The surface this nanobody covers is a helix, the loop after it and neighbouring strands on a cell wall-binding protein from Enterobacterales. Every structure and outcome here comes from prediction, and none has been measured.

Target: MKSYSILTVILTTFLLTACNSEPSEKDIYSALSKWMGSQLTSVNKVDCTKESDKSYKCNVVMDISGSKQAASIKILKTDDGWQFVGN

Starting binder: EVQLVESGGGLVQPGRSLTLSCAASGFTASDKPMGWYRQAPGKQRELVAAIGYRATMYADSVKGRFTISRDNAKNSIYLQMNSLRPEDTALYYCALIPFYSLVTNTDNYDYWGQGTQVTVSS

A model of the two together, with the target as the first chain:
């Protein structure tokens, strides 16, 4: 009896490495900082929901000059990294 | 007591250029997002261009013709308008954009200039 599961596992593992990833908390901070500069002191990522191949809607809590603000933001993956494109 | 004062509007012929200026005063906040909006008679106010810390946005109708810029030392933004067309005729407003706001949704904007008229006509 020959094992076919070794080949299947290898193929499955290789195919799974091509998935897109949602933005990290660091990616969200970087994108928002392009608009807010140093006034954005931190970001906490609550969650993200995929809207299209390169765009996500993310719920976040921002610290803006010591004041915390919850928001839902839209973020787009571009060739130059993640970009804030609205809420 | 933030104040925004636009200048540089006027009457020009099609194909000519104008530069709009917006001087901000009051609370000093370099790096704040700011933008230019316009409203033609009978139309809704629309985004023309916006500038954040290291990002800019342009309406499709003005890309390649208009350039937004900022001088943080003067707390001012500018709109260079080249190759002006009759459809660019509008009242142009300067605004502060709340840090987390969508630049096209102005419902929560508290600070606007009085506007400067740009008329493009023969």
């Amino acid at each position: 009896m020959k094992s076919y599961s070794i080949l299947t596992v290898i193929l499955t593992t290789f195919l799974l490495t091509a998935c897109n990833s949602e933005p990290s908390e660091k990616d969200i901070y970087s994108a928002l900082s392009k608009w807010m500069g140093s006034q954005l002191t931190s970001v906490n990522k609550v969650d993200c929901t995929k809207e299209s191949d390169k765009s996500y809607k993310c719920n976040v809590v921002m610290d803006i000059s010591g004041s915390k603000q919850a928001a839902s933001i839209k973020i787009l993956k571009t060739d130059d990294g993640w970009q804030f494109v609205g809420n | 007591e933030v104040q925004l004062v636009e200048s540089g509007g006027g009457l020009v012929q099609p194909g000519r250029s104008l530069t709009l200026s917006c001087a901000a005063s009051g609370f000093t906040a370099s790096d704040k997002p700011m933008g230019w909006y316009r409203q033609a008679p009978g139309k809704q106010r629309e985004l023309v261009a916006a500038i954040g810390y290291r990002a800019t946005m342009y309406a499709d109708s003005v890309k390649g013709r208009f350039t937004i810029s900022r001088d943080n030392a003067k707390n001012s933004i500018y709109l260079q308008m080249n190759s002006l067309r009759p459809e660019d005729t509008a009242l142009y407003y300067c605004a502060l954009i709340p840090f987390y706001s969508l630049v096209t949704n102005t419902d929560n904007y508290d600070y606007w200039g009085q506007g400067t008229q740009v008329t493009v006509s023969s």

Numbering runs sequentially along each chain, without an antibody scheme. All substitutions are in the binder.

Problem 1. Asp110 in CDR3 has no steady target contact. What does p.Asp110Asn do?

Solution. It is predicted to be harmless but no help, and the starting design stays. Asn110 makes no steady contact either, so this charge probably matters little.

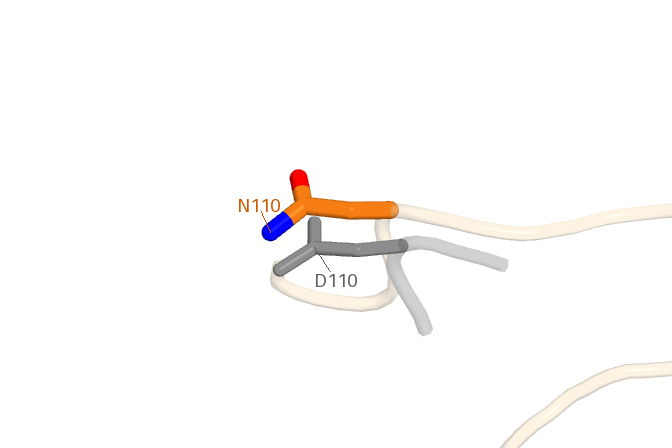
Close-up of p.Asp110Asn, with the old side chain gray and the new one orange; target residues, blue elsewhere, are too distant to appear. Only one of the repeated predictions is pictured each time, with dashes for its possible hydrogen bonds; only those that persist from model to model count as bonds in the text.

Problem 2. Pro33 in CDR1 rests against target Trp35. How does p.Pro33Ile fare?

Solution. The variant is a far better predicted binder and becomes the best design so far. Ile33 still meets Trp35, which gains binder Ala55 and loses binder Val103 as partners. Binder Asp31 adds a backbone hydrogen bond to target Gln39. Replacing the rigid proline may let CDR1 settle more favorably.

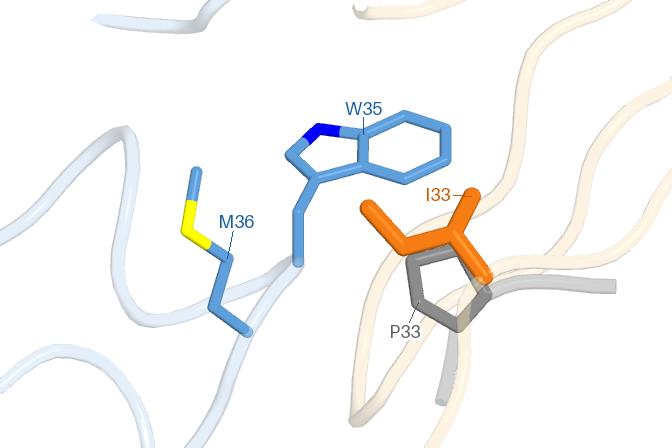
p.Pro33Ile beside target Trp35 and Met36.

Problem 3. In CDR3, Phe99 contacts target Met36 and Tyr100 contacts target Gln69. What follows from p.Phe99Leu/p.Tyr100Val?

Solution. The pair is predicted to be very harmful and is dropped. Leu99 meets target Met36 and Phe84, while Val100 only grazes Met62 and Gln69. Lost aromatic surface may outweigh the contacts that binder Leu102 and Val103 gain, though this trial cannot apportion blame.

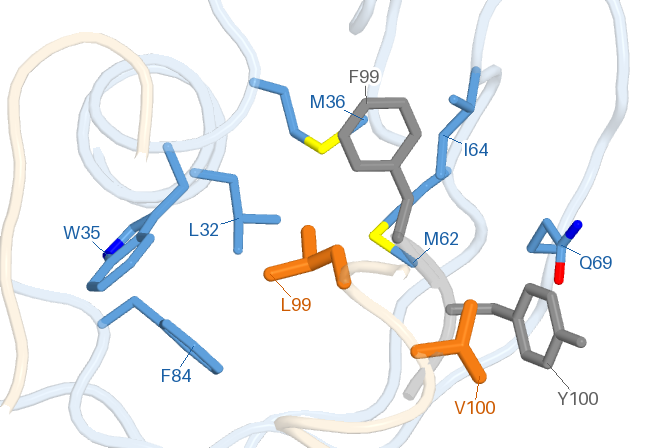
p.Phe99Leu/p.Tyr100Val among target residues including Met36, Met62, Gln69 and Phe84.

Problem 4. Val103 in CDR3 currently lacks a steady partner. Does p.Val103Ile change anything?

Solution. Predicted binding is about the same, so valine stays. The larger Ile103 reaches target Ala71, Ile73 and Phe84, but these contacts bring no evident benefit.

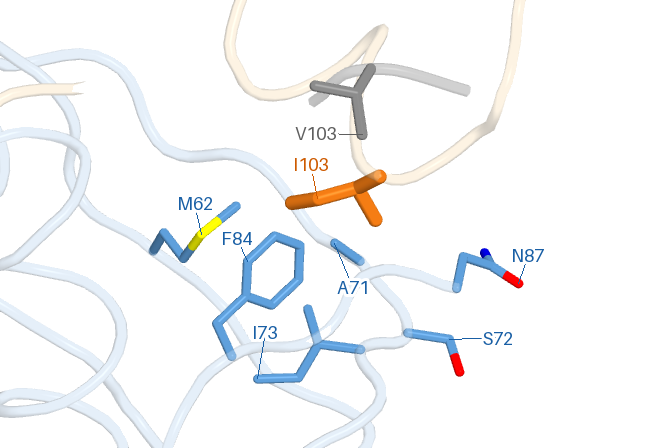
p.Val103Ile near target Ala71, Ile73 and Phe84, with the old binder laid onto the new pose.

Problem 5. Lys32 in CDR1 has no steady contact. Ala55 in CDR2 lies against target Lys34 and Trp35, sharing a backbone hydrogen bond with Lys34. What about p.Lys32Met/p.Ala55Trp?

Solution. This is a far poorer predicted binder and is discarded. It cannot be placed confidently on the target. Tryptophan may crowd the backbone pairing, but neither substitution is tested alone.

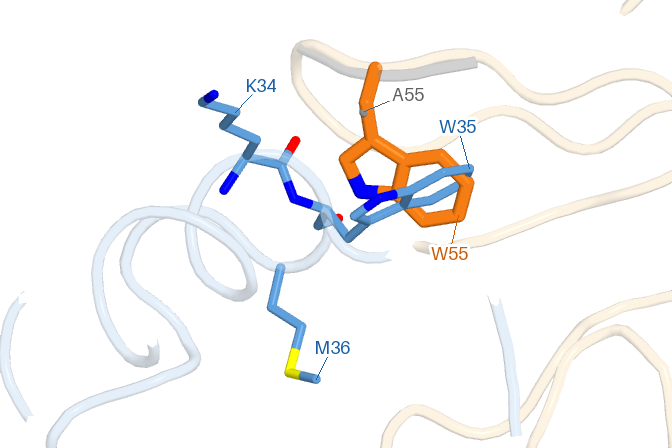
p.Ala55Trp laid onto the earlier pose, by target Lys34, Trp35 and Met36.

Problem 6. Tyr53 in CDR2 hydrogen-bonds backbone to backbone with target Lys34 and Trp35, and leans on Trp35 and Gly37. Binder Phe99 touches target Met36. What does p.Tyr53Ser/p.Phe99Arg do?

Solution. Predicted to be very harmful, it is rejected. No reliable pose emerges. Losing the tyrosine ring, bringing charge to a nonpolar patch, or both could be responsible.

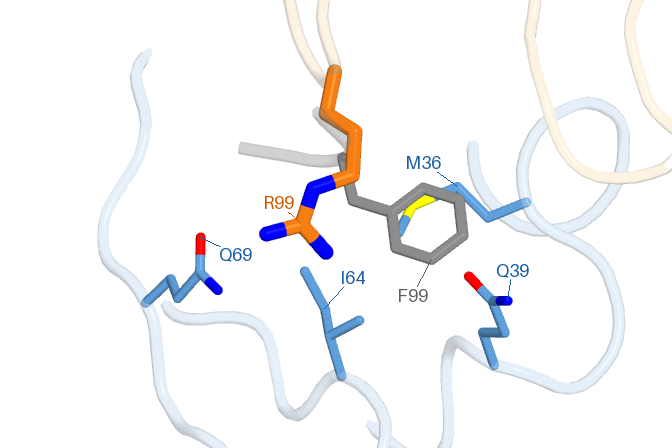
p.Phe99Arg with target Met36, Gln39, Ile64 and Gln69.

Problem 7. Gly52 in CDR2 brushes target Lys34 and Trp35, while binder Phe99 contacts target Met36. How does p.Gly52Leu/p.Phe99Ser compare?

Solution. It gives a far poorer predicted binder and is set aside. Its placement is uncertain. Leucine may not fit, and serine gives up hydrophobic surface, but their effects cannot be separated here.

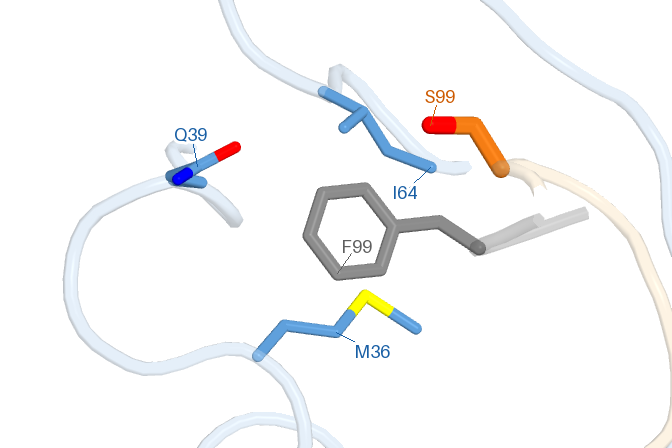
p.Phe99Ser laid onto the earlier pose, near target Met36, Gln39 and Ile64.

Problem 8. The backbone of Arg54 in CDR2 hydrogen-bonds to that of target Lys34. What is the effect of p.Arg54Lys?

Solution. It is predicted to be neutral, and arginine stays. Lys54 keeps the positive charge and the backbone bond, which probably explains the tolerance.

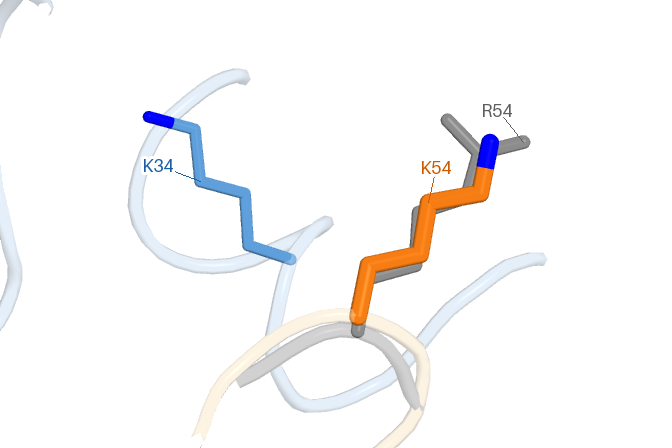
p.Arg54Lys next to target Lys34.

Problem 9. Thr104 in CDR3 grazes target Asn87. How does p.Thr104His turn out?

Solution. It is predicted to be helpful and is carried forward. His104 has no steady contact, but binder Leu102 now meets target Trp35, and binder Val103 gains target Ile73 and a backbone hydrogen bond to Asn87. The benefit seems indirect, perhaps through the shape of CDR3.

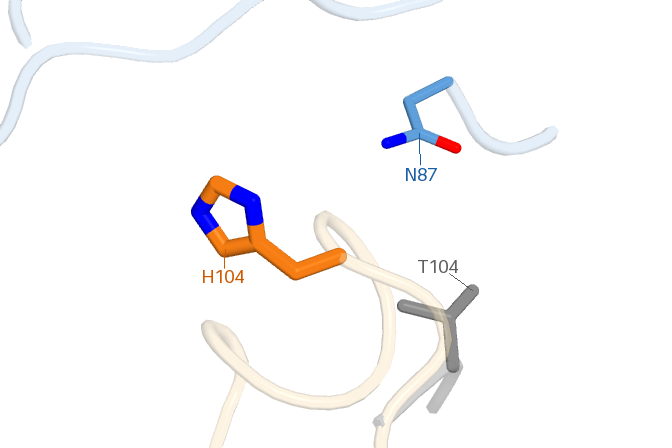
p.Thr104His near target Asn87, with the old binder laid onto the new pose.

Problem 10. Binder Phe99 now nestles among target Leu32, Trp35, Met36, Met62 and Phe84. What happens with p.Phe99Ile?

Solution. The result is a far poorer predicted binder, so phenylalanine stays. Ile99 retains only Met36, although binder His104 picks up target Ala71. A shorter, branched side chain apparently cannot fill this hydrophobic pocket.

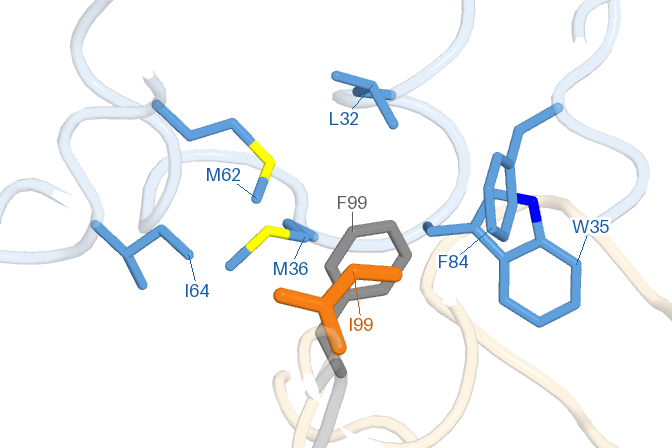
p.Phe99Ile amid target Leu32, Trp35, Met36, Met62 and Phe84.

Problem 11. Binder Val103 sits against target Ile73 and Phe84, with a backbone hydrogen bond to Asn87. What does p.Val103His do?

Solution. It is predicted to be harmful and is not kept. His103 holds Phe84 and the bond but loses Ile73. Given the earlier tolerance of isoleucine, this patch seems to prefer aliphatic side chains to a polar ring.

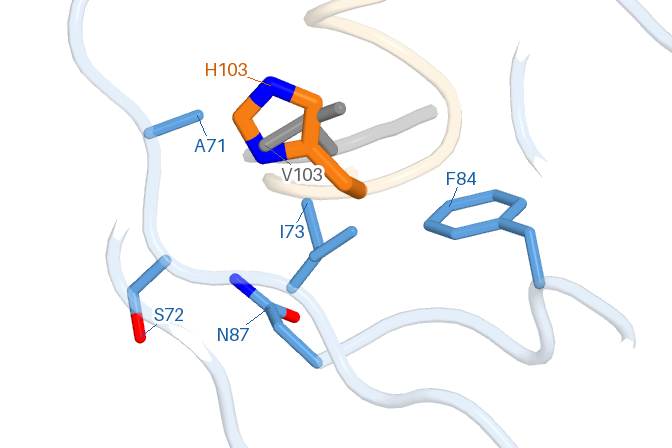
p.Val103His with target Ile73, Phe84 and Asn87.

Problem 12. Leu102 in CDR3 bridges target Trp35 and Phe84. How does p.Leu102Ile fare?

Solution. The swap is predicted to be very harmful, and leucine remains. Ile102 touches Phe84 alone. The isomers are equal in size, so branching nearer the backbone probably costs the reach to Trp35.

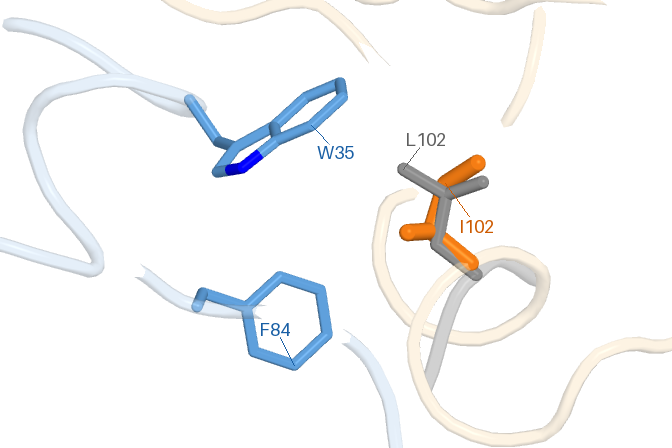
p.Leu102Ile beside target Trp35 and Phe84.

Problem 13. Binder Gly52 lightly touches target Lys34 and Trp35. What comes of p.Gly52Ile?

Solution. This far poorer predicted binder is discarded. It has no dependable pose, echoing the trial that included leucine here. There is probably no room for bulk where CDR2 meets the target helix.

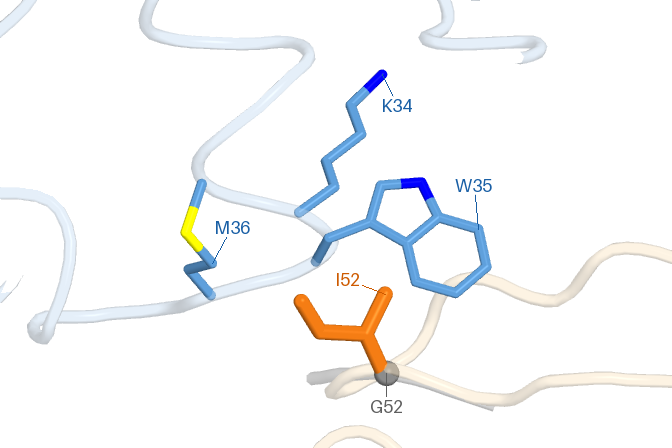
p.Gly52Ile laid onto the earlier pose, by target Lys34, Trp35 and Met36.

Problem 14. Binder Phe99 contacts target Leu32, Trp35, Met36, Met62 and Phe84. What does p.Phe99Leu do by itself?

Solution. It makes a poorer predicted binder and is dropped. Leu99 keeps only Met36 and Phe84. The penalty is milder than with isoleucine, perhaps because leucine better mimics the ring's reach.

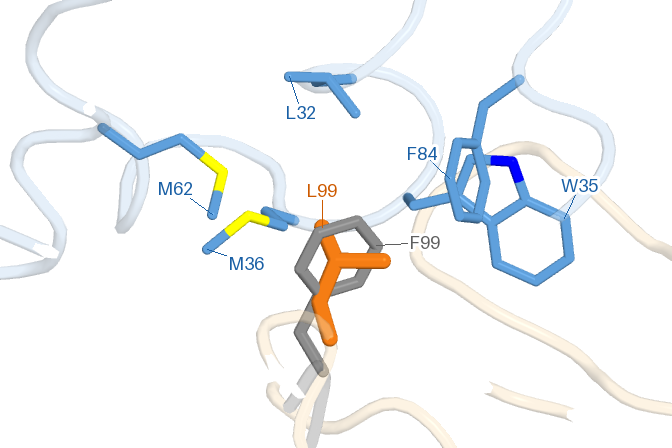
p.Phe99Leu amid target Leu32, Trp35, Met36, Met62 and Phe84.

Problem 15. Binder Ile33 presses on target Trp35. How does p.Ile33Met compare?

Solution. It is predicted to be very harmful, so isoleucine stays. The pose shifts, taking Met33 to target Val46, Asn59 and Ala70. Binder Met57 loses target Phe84, and binder Phe99 loses target Leu32 and Trp35. Long, flexible methionine may brace Trp35 less well than a compact residue.

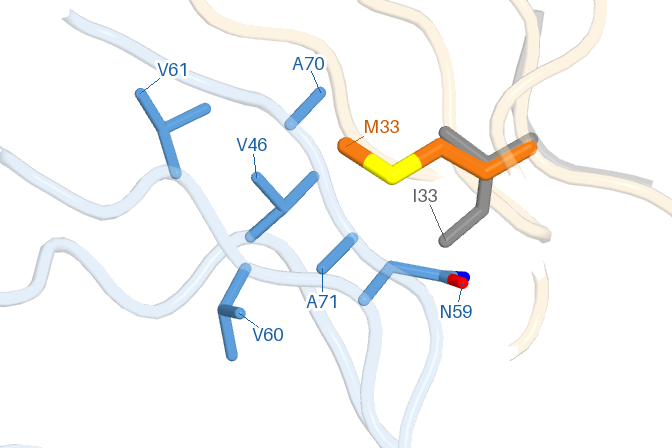
p.Ile33Met near target Val46, Asn59 and Ala70, with the old binder laid onto the new pose.

Problem 16. Binder Phe99 occupies its pocket around target Met36, while Asn105 in CDR3 has no steady contact. What follows from p.Phe99Ile/p.Asn105Gly?

Solution. The pair yields a poorer predicted binder and is rejected. Ile99 meets target Met36 and Ile64, and Gly105 skims Asn87. Binder Val103 trades target Ile73 and Phe84 for Met62, while binder His104 gains target Ala71 and a backbone hydrogen bond to Asn87. The setback is smaller than with p.Phe99Ile alone, so glycine's flexibility may partly compensate.

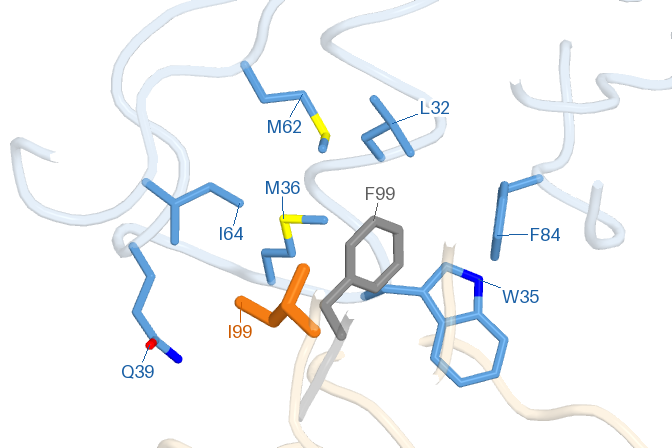
p.Phe99Ile with target residues including Met36, Met62, Ile64 and Phe84.

Problem 17. In CDR2, Arg54 lies against target Lys34 and bonds to its backbone, while Met57 covers target Trp35, Phe84 and Val85. What about p.Arg54Trp/p.Met57Glu?

Solution. Together they are predicted to be very harmful, and neither is kept. The binder has no convincing placement. Burying glutamate against nonpolar residues is a plausible cause, though the tryptophan may contribute.

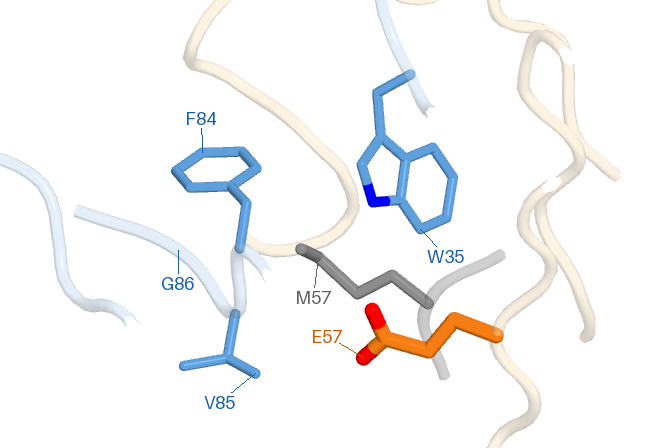
p.Met57Glu by target Trp35, Phe84, Val85 and Gly86.

Problem 18. Binder Tyr100 now only brushes target Gln69, and binder Asp110 has no steady partner. What does p.Tyr100Met/p.Asp110Asn do?

Solution. This is a better predicted binder and becomes the best design so far. Met100 skims target Met62, Ala70 and Ala71, while Asn110 still lacks steady contact. Since p.Asp110Asn was neutral in the starting design, methionine is the likelier contributor, but such faint contacts hardly explain the gain.

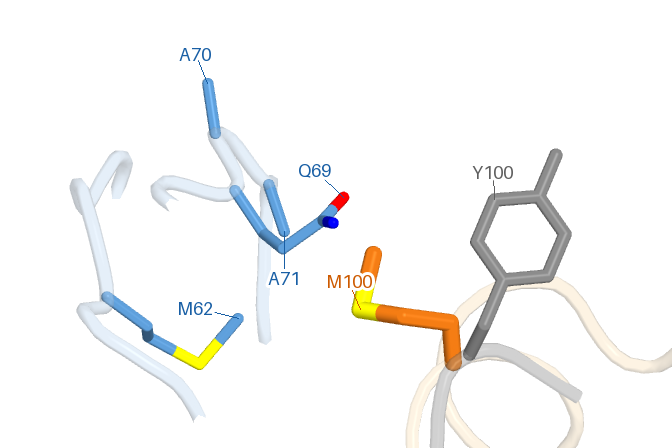
p.Tyr100Met near target Met62, Gln69, Ala70 and Ala71.

Problem 19. Ile51 in CDR2 just reaches target Trp35. How does p.Ile51Phe fare?

Solution. It is predicted to be very harmful and is dropped. No trustworthy pose results. This position usually points into a nanobody's core, so a larger ring may distort CDR2.

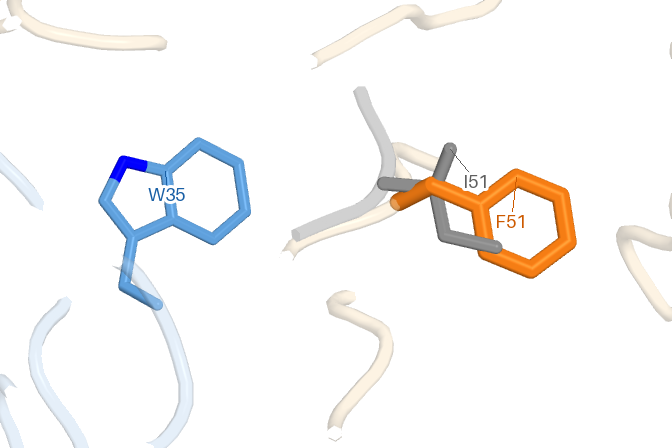
p.Ile51Phe with target Trp35.

The best design overall carries p.Pro33Ile/p.Tyr100Met/p.Thr104His/p.Asp110Asn. It is a far better predicted binder than the start, with a confidently modelled interface.

Final binder: EVQLVESGGGLVQPGRSLTLSCAASGFTASDKIMGWYRQAPGKQRELVAAIGYRATMYADSVKGRFTISRDNAKNSIYLQMNSLRPEDTALYYCALIPFMSLVHNTDNYNYWGQGTQVTVSS

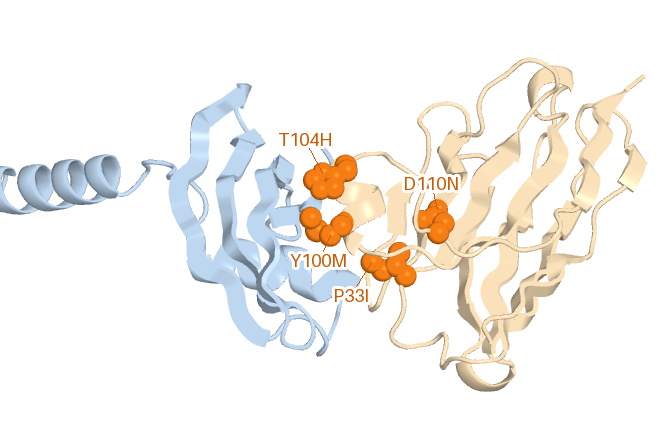
The final complex, with the target pale blue, the binder pale orange and side chains that differ from the start as orange spheres.

The predictions favor a binder that surrounds target Trp35 and Phe84 with precisely shaped nonpolar side chains. On the binder, that means an aromatic Phe99 in the pocket, Leu102 and probably Met57 spanning those target rings, compact Ile33 against Trp35, and valine or isoleucine at 103. They also favor backbone hydrogen bonds from binder residues 53 to 55 to the end of the target helix, with Gly52 and Ile51 left intact and either arginine or lysine at 54. Peripheral CDR3 positions such as 104, and probably 100, offer room for tuning. The changes to avoid are added bulk at 51 or 52, smaller side chains at 99, isoleucine at 102, methionine at 33 and histidine at 103, and probably charge at 57 or 99.